Client: What is the starting design, and how does it sit on its target?

Consultant: It is a minibinder against an anti-sigma factor antagonist from Ectothiorhodospiraceae. Every structure and outcome here is a computational prediction, with no binding measurements behind it.

Target: MPLTTSYSDEDGELIIRISGQFDFGLHRDFRDAYRNATGVRRFVVDLADTEYMDSSALGMLLLLREHAESHSSQVELRNVSGELERILRIANFHQLFPMRN

Starting binder: DFLELITDEDIEEIFDAVEEAVKNKEDVTYTFLLSGGIEIELIIEFDKDDDYFIGILLKDGFLPFVFFMEEDDVIRLIFVNEDGDMEKRTRKIQ

Here is the predicted structure of the unmutated complex.
């Protein structure tokens, strides 16, 4: 499953897990993962199993952040490592998205 | 680097192309030669089921621009500037 979601009632977190390729082919599934969610305190994008990320994935993260702002929610990137972390930092995304393990 | 090489006029030309695609409700790919000799590709996909579109500006080293038409025919361009801040520009489709 290239994209899965889970919700943690205890933390108010909606976790979007990306496996493999995080690219434009996921744009509909990524948007559908969050666009109708209610009561979310924090959206989490879990990149532990993400092998590749391109410019379209960066755009999808920005759309999620805009959605979260309009709903008084936060966005966090989780399990960012290696080449993905380098890409995100070069694009200045570390200033927009807290990165946790 | 991206914002240093793209002008307000370049952005307006991008908006013009997006507005035309939205009015025609067509999937399109446009290639632009921006100021400074940078070539970018705009890919627009129209979602017939949800009556909206998403467009992405692609180039090696460019941050993606994402276009999203919401209610009331407003096109939004979202990007990250040199300071790492998220910015938005909008145009209402007439």
């Amino acid at each position: 499953m290239p994209l899965t979601t889970s919700y943690s009632d205890e933390d108010g977190e909606l976790i979007i897990r990306i496996s493999g390729q995080f690219d434009f082919g996921l744009h509909r599934d990524f948007r559908d993962a969050y666009r109708n969610a209610t009561g979310v305190r924090r959206f989490v994008v879990d990149l532990a199993d993400t092998e590749y990320m391109d410019s379209s994935a960066l755009g999808m993260l920005l759309l999620l952040r805009e959605h979260a702002e309009s709903h008084s929610s936060q966005v966090e990137l989780r399990n960012v490592s290696g080449e993905l972390e380098r890409i995100l930092r070069i694009a200045n995304f570390h200033q927009l998205f807290p990165m946790r393990n | 680097d991206f914002l240093e090489l793209i002008t307000d006029e370049d952005i307006e030309e991008i908006f013009d192309a997006v507005e035309e695609a939205v009015k025609n409700k067509e999937d399109v790919t446009y290639t632009f030669l921006l100021s400074g000799g940078i070539e970018i590709e705009l890919i627009i996909e129209f979602d017939k089921d949800d009556d909206y579109f998403i467009g992405i500006l692609l180039k090696d080293g460019f941050l993606p621009f994402v276009f999203f038409m919401e209610e009331d025919d407003v096109i939004r361009l979202i990007f990250v500037n040199e300071d790492g801040d998220m910015e938005k520009r909008t145009r209402k489709i007439q």

The binder lays its strands across the target's helices. Its Ile54, Ile56, Ile78, Val80 and Met86 cover a hydrophobic surface that includes target Phe24, Leu62, Leu63, Phe93 and Leu96. Binder Asp47 and Asp50 form salt bridges with target arginines, while binder Arg76 and Lys88 pair with target Glu66.

Client: What happens if we mutate the binder's aspartate 47 to tyrosine and valine 80 to leucine?

Consultant: Predicted binding is sharply reduced. Asp47 paired with target Arg28, and Val80 rested against target Leu62, Phe93 and Leu96. The variant has no reliable pose, so its contacts cannot explain the drop.

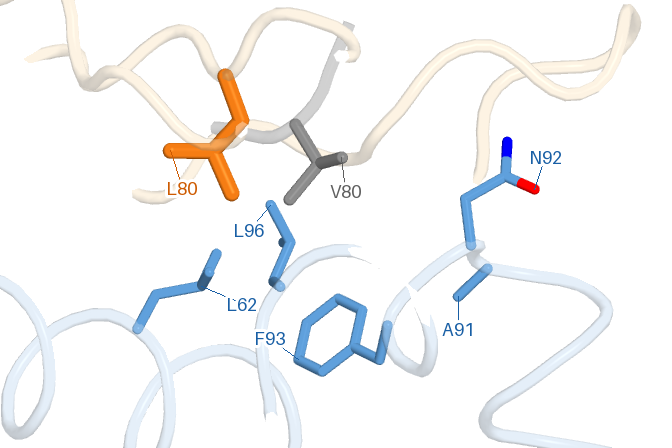
Valine 80 to leucine by target Leu62, Phe93 and Leu96, with the old side chain gray, the new one orange and target residues blue. Here and below, any dashes link polar atoms that lie close in one sampled model; the text counts only contacts that most of the models share.

Client: And aspartate 51 to glutamate with leucine 63 to alanine?

Consultant: Predicted binding is essentially unchanged. Neither original residue has a lasting contact. The new alanine grazes target Ser55 and Leu58, while binder Pro64 leaves Leu58.

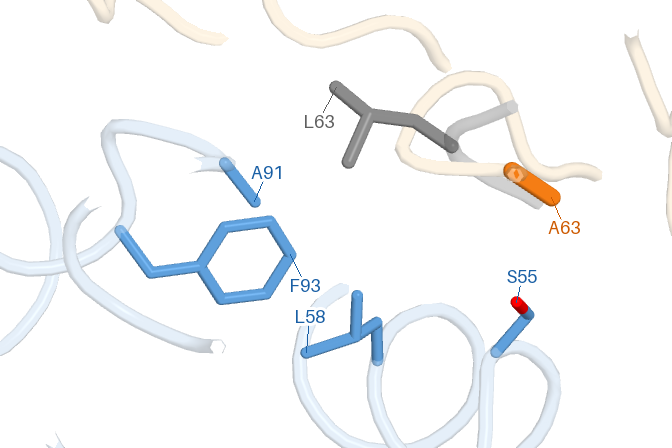
Leucine 63 to alanine near target Ser55 and Leu58.

Client: Proline 64 to methionine with valine 66 to glutamine?

Consultant: That underperforms in silico. Methionine loses the loop proline's packing on target Ser55 and Leu58. Glutamine newly reaches target Gly59 and Leu63, but binder Arg76 loses its salt bridge. The rigid proline may help shape the loop.

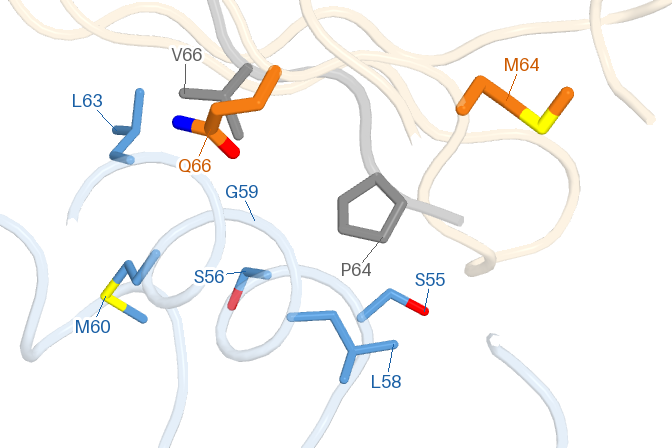
Proline 64 to methionine and valine 66 to glutamine near target Ser55, Leu58, Gly59 and Leu63.

Client: Aspartate 47 to tyrosine with leucine 63 to methionine?

Consultant: It ranks worse. Tyrosine gives up the salt bridge to target Arg28 and lies against target Phe24 and His27 in a shifted pose. Methionine only brushes target Leu58. Aromatic packing seems a poor substitute for the charge pair.

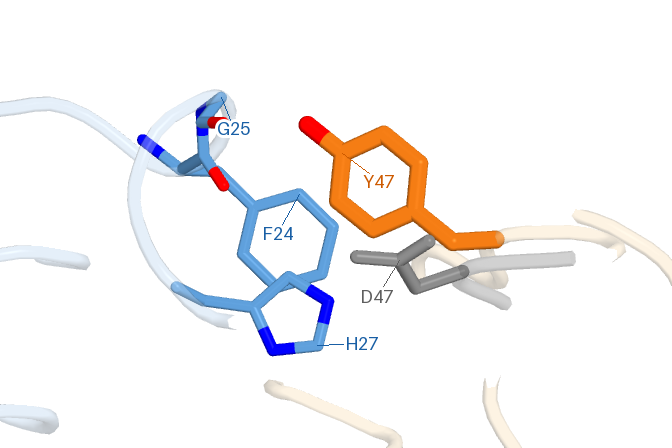
Aspartate 47 to tyrosine by target Phe24 and His27, with the old binder overlaid on the new pose.

Client: Glutamate 45 to lysine with lysine 88 to tyrosine?

Consultant: The ranking holds about level, though the pose moves. Position 45 touches target Phe24 with either charge. Tyr88 stays against target Glu66 without the salt bridge, and binder Asp47 gains a hydrogen bond to target His27, perhaps compensating.

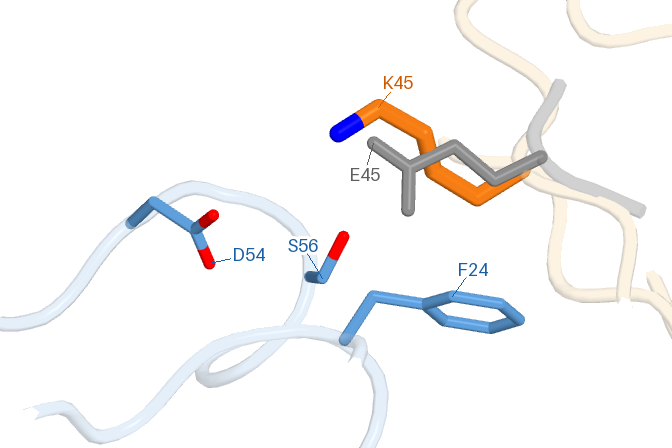
Glutamate 45 to lysine by target Phe24, with the old binder overlaid on the new pose.

Client: Proline 64 to valine with glutamate 82 to tyrosine?

Consultant: The pair is predicted to diminish binding. Valine loses the proline's contacts with target Ser55 and Leu58, and the binder shifts. Tyr82, like the glutamate, only skims target Asn92. This again suggests the loop prefers proline.

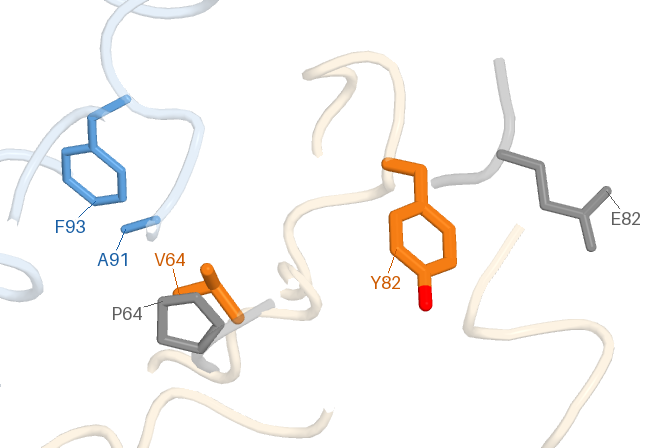
Proline 64 to valine and glutamate 82 to tyrosine with target Ala91 and Phe93, the old binder overlaid on the new pose.

Client: Aspartate 47 to lysine with aspartate 83 to glutamate?

Consultant: Predicted binding is reduced. Lysine brings a positive charge toward target Arg28, the salt bridge disappears and the pose changes. Position 83 remains marginal beside target Gln95, so the charge reversal is the likelier cause.

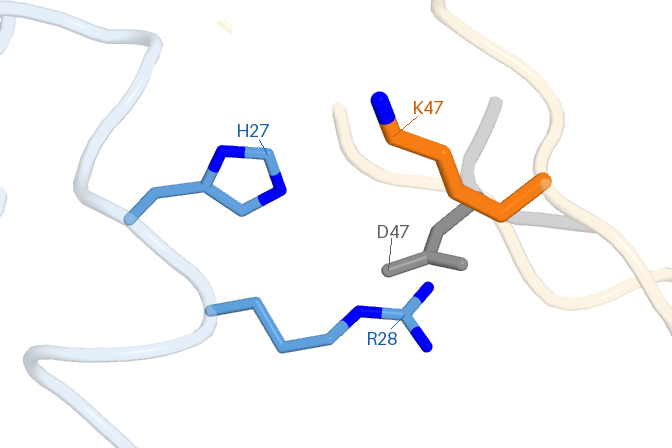
Aspartate 47 to lysine by target His27 and Arg28, with the old binder overlaid on the new pose.

Client: Isoleucine 78 to threonine with glycine 84 to phenylalanine?

Consultant: This ranks worse. The smaller, polar threonine loses target Leu62. Phenylalanine covers target Ala91, Asn92, Phe93 and Leu96, which glycine hardly reached, but binder Val80 comes off Phe93 and Leu96. The ring may simply displace existing packing.

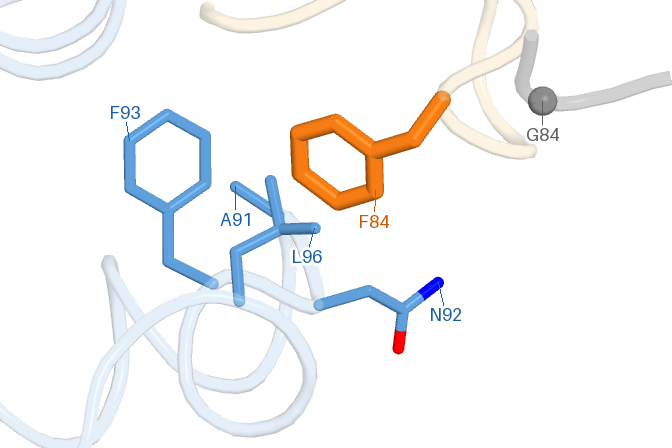
Glycine 84 to phenylalanine by target Ala91, Asn92, Phe93 and Leu96, with the old binder overlaid on the new pose.

Client: Tyrosine 52 to glutamate with lysine 88 to histidine?

Consultant: It underperforms in silico. Tyr52 lay against target Arg31 and hydrogen-bonded to it, whereas glutamate finds no stable partner here. His88 trades the salt bridge with target Glu66 for a hydrogen bond, and binder Asp50 loses target Arg35. Any of these losses could contribute.

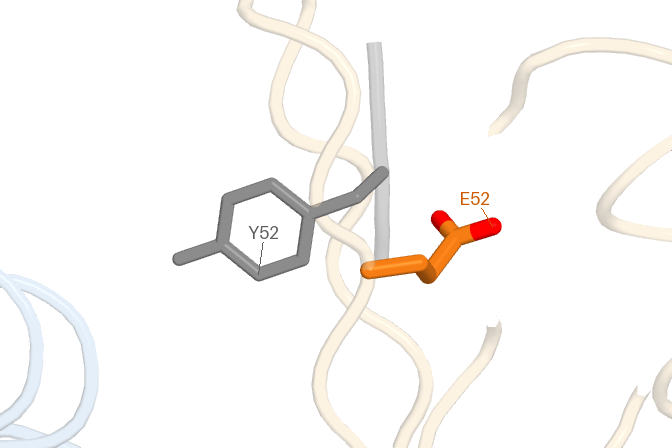
Tyrosine 52 to glutamate, with the old binder overlaid on the new pose and no target residue near enough to draw.

Client: Lysine 59 to leucine with glutamate 82 to isoleucine?

Consultant: The variant ranks far worse, and no dependable pose emerges. Both loop residues had little or no contact, Glu82 just grazing target Asn92, so the contacts offer no explanation.

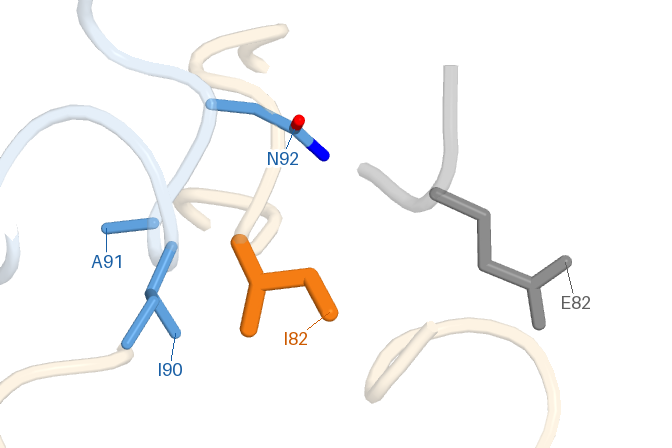
Glutamate 82 to isoleucine by target Ile90, Ala91 and Asn92, with the variant overlaid on the earlier pose.

Client: Tyrosine 52 to arginine with glycine 84 to asparagine?

Consultant: Predicted binding is reduced. The pose is uncertain, so any reason is tentative. Arginine could repel target Arg31, the tyrosine's former partner, and asparagine adds bulk near target Asn92 and Gln95.

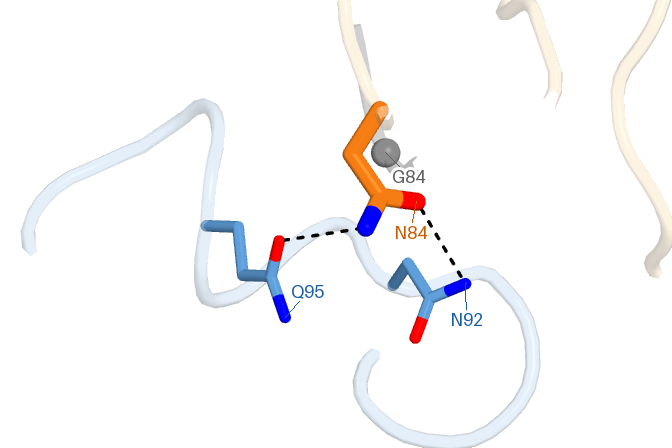
Glycine 84 to asparagine by target Asn92 and Gln95.

Client: Aspartate 50 to tryptophan with tyrosine 52 to glutamate?

Consultant: Predicted binding stays about the same. Tryptophan leans on target Asp32 and Arg35, while Glu52 takes over the aspartate's salt bridges to target Arg31 and Arg35. The acid serving these arginines can apparently sit at either position.

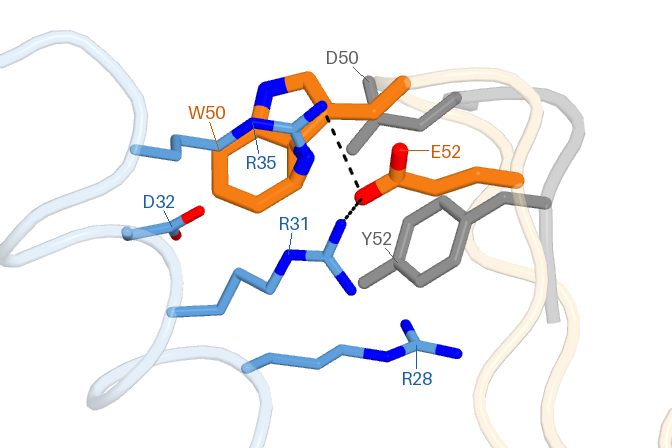
Aspartate 50 to tryptophan and tyrosine 52 to glutamate by target Arg31, Asp32 and Arg35.

Client: Arginine 76 to leucine with isoleucine 78 to arginine?

Consultant: That is predicted to diminish binding. Arg78 inherits the salt bridge to target Glu66 from position 76, but the packing on target Leu62 goes, the pose shifts and binder Lys88 loses its bridge. As with threonine, a polar residue at 78 seems ill suited to Leu62.

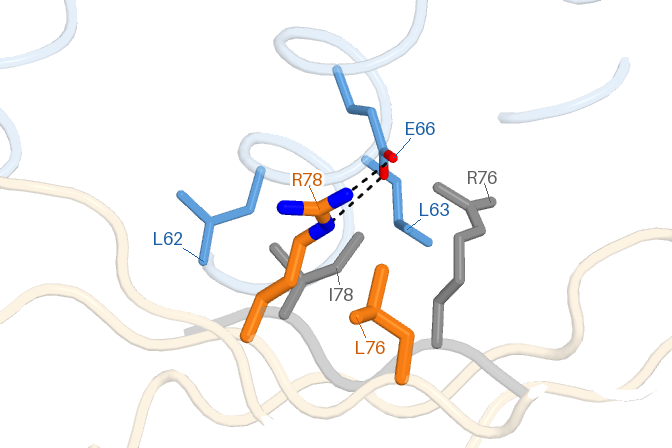
Arginine 76 to leucine and isoleucine 78 to arginine by target Leu62, Leu63 and Glu66.

Client: Isoleucine 56 to glutamate with valine 80 to isoleucine?

Consultant: It ranks about the same. Glu56 leaves target Phe24 but hydrogen-bonds to target Ser55 and the backbone of Ser56, plausibly an even trade. Ile80 keeps valine's hydrophobic partners and adds target Asn92.

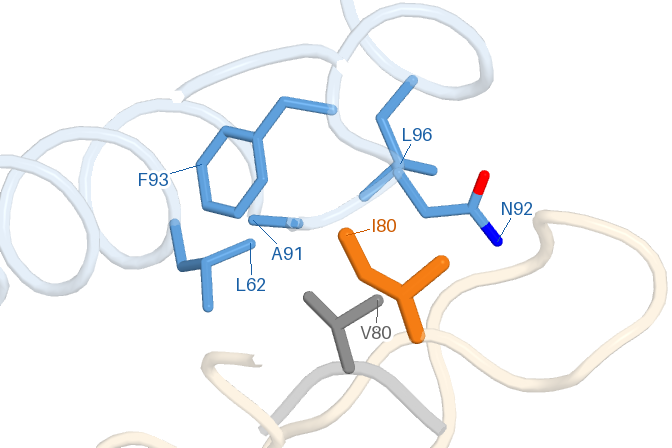
Valine 80 to isoleucine by target Leu62, Asn92, Phe93 and Leu96.

Client: Phenylalanine 68 to glutamate with aspartate 83 to asparagine?

Consultant: This outperforms the starting binder in silico and becomes the working design, carrying both mutations forward. Glu68 settles against target Leu63, where phenylalanine had no consistent contact. Asn83 still only grazes target Gln95. That modest change hardly explains the gain, and neither mutation can be credited alone.

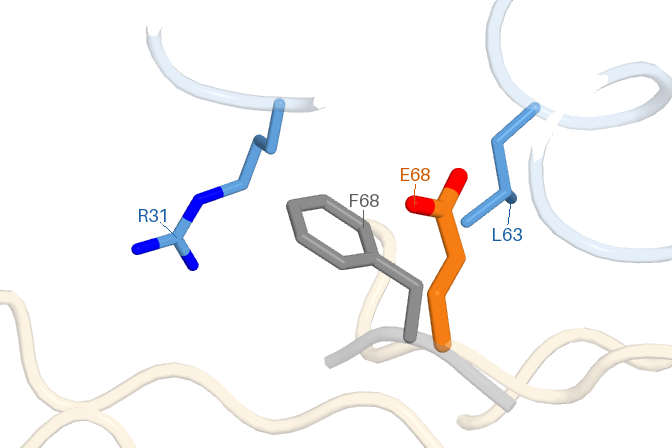
Phenylalanine 68 to glutamate near target Arg31 and Leu63.

Client: Phenylalanine 62 to valine with methionine 86 to valine?

Consultant: It ranks worse than the working design. Val62 still meets target Ile87, but with a smaller side chain. Val86 keeps target Leu96 while losing methionine's reach to target Leu62 and Arg65, and binder Ile54 slips off target Leu63.

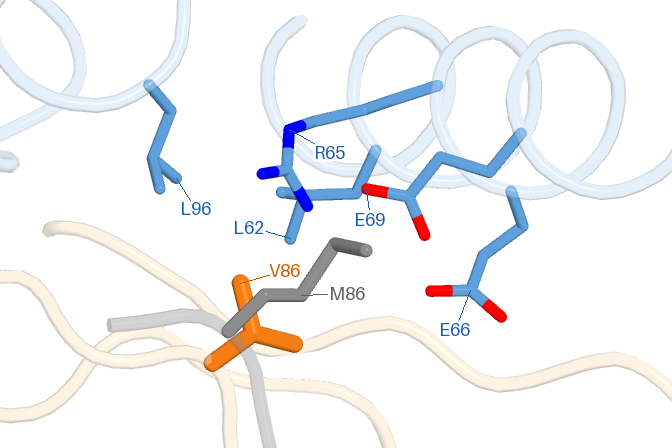
Methionine 86 to valine near target Leu62, Arg65 and Leu96.

Client: Aspartate 51 to glutamate with isoleucine 54 to valine?

Consultant: Predicted binding is reduced. Position 51 remains out of contact, while the shorter Val54 only skims target Leu63, which isoleucine sat against. Since Glu51 was tolerated earlier, the trimmed hydrophobe is the likelier cause.

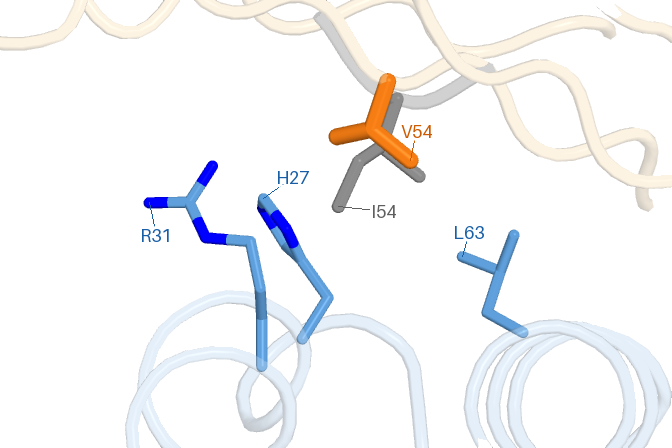
Isoleucine 54 to valine by target His27, Arg31 and Leu63.

Client: Phenylalanine 65 to tyrosine with methionine 86 to valine?

Consultant: The pair is predicted to boost binding, and both mutations join the working design. Position 65 has no lasting contact either way, and Val86 again keeps only target Leu96, so the contacts do not explain the gain. They do prompt a second look at the earlier Val86 variant, whose drop may have come from losing Phe62.

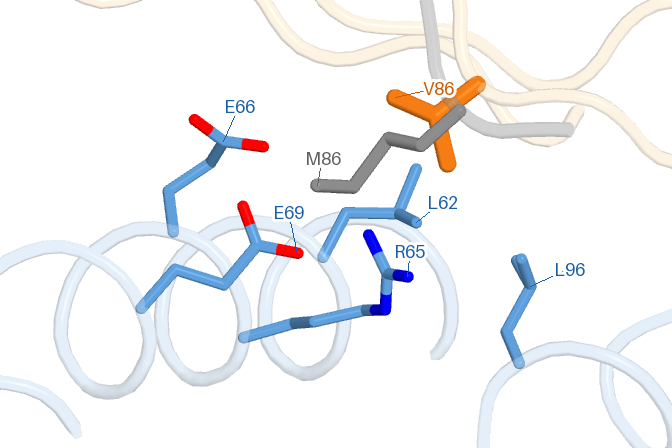
Methionine 86 to valine near target Leu62, Arg65 and Leu96.

Client: Which design is best overall?

Consultant: The one combining Tyr65, Glu68, Asn83 and Val86. It ranks far better than the start, with a confidently predicted interface.

Final binder: DFLELITDEDIEEIFDAVEEAVKNKEDVTYTFLLSGGIEIELIIEFDKDDDYFIGILLKDGFLPYVFEMEEDDVIRLIFVNENGDVEKRTRKIQ

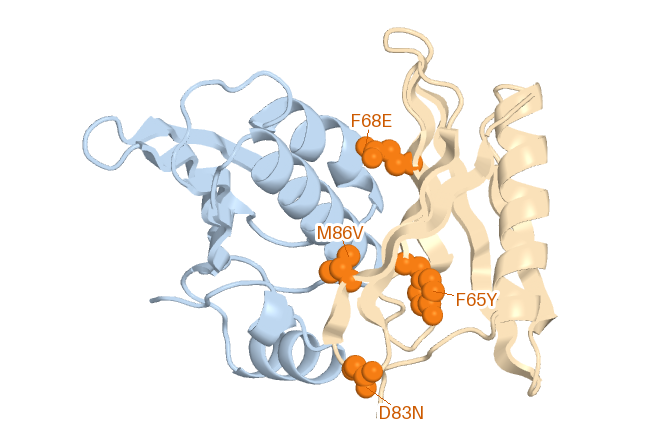
The final complex, with the target pale blue, the binder pale orange and side chains that differ from the start as orange spheres.

Client: So what does this target want from a binder?

Consultant: The predictions favor a hydrophobic center with complementary charges around it. In the center, they favor binder Ile54 over target Phe24 and Leu63, Ile78 on target Leu62, and valine or isoleucine at 80 against target Leu62, Phe93 and Leu96. The binder loop does best with Phe62 near target Ile87 and proline at 64. Around the edge, they favor binder Asp47 facing target Arg28 and an acid at 50 or 52 for target Arg31 and Arg35. Binder Lys88 pairs with target Glu66, though tyrosine there was tolerated.

They disfavor variants that remove the acid at binder position 47, shorten 54, make 78 polar, enlarge Gly84 or put hydrophobes at 82. Because mutations came in pairs, these preferences remain inferences.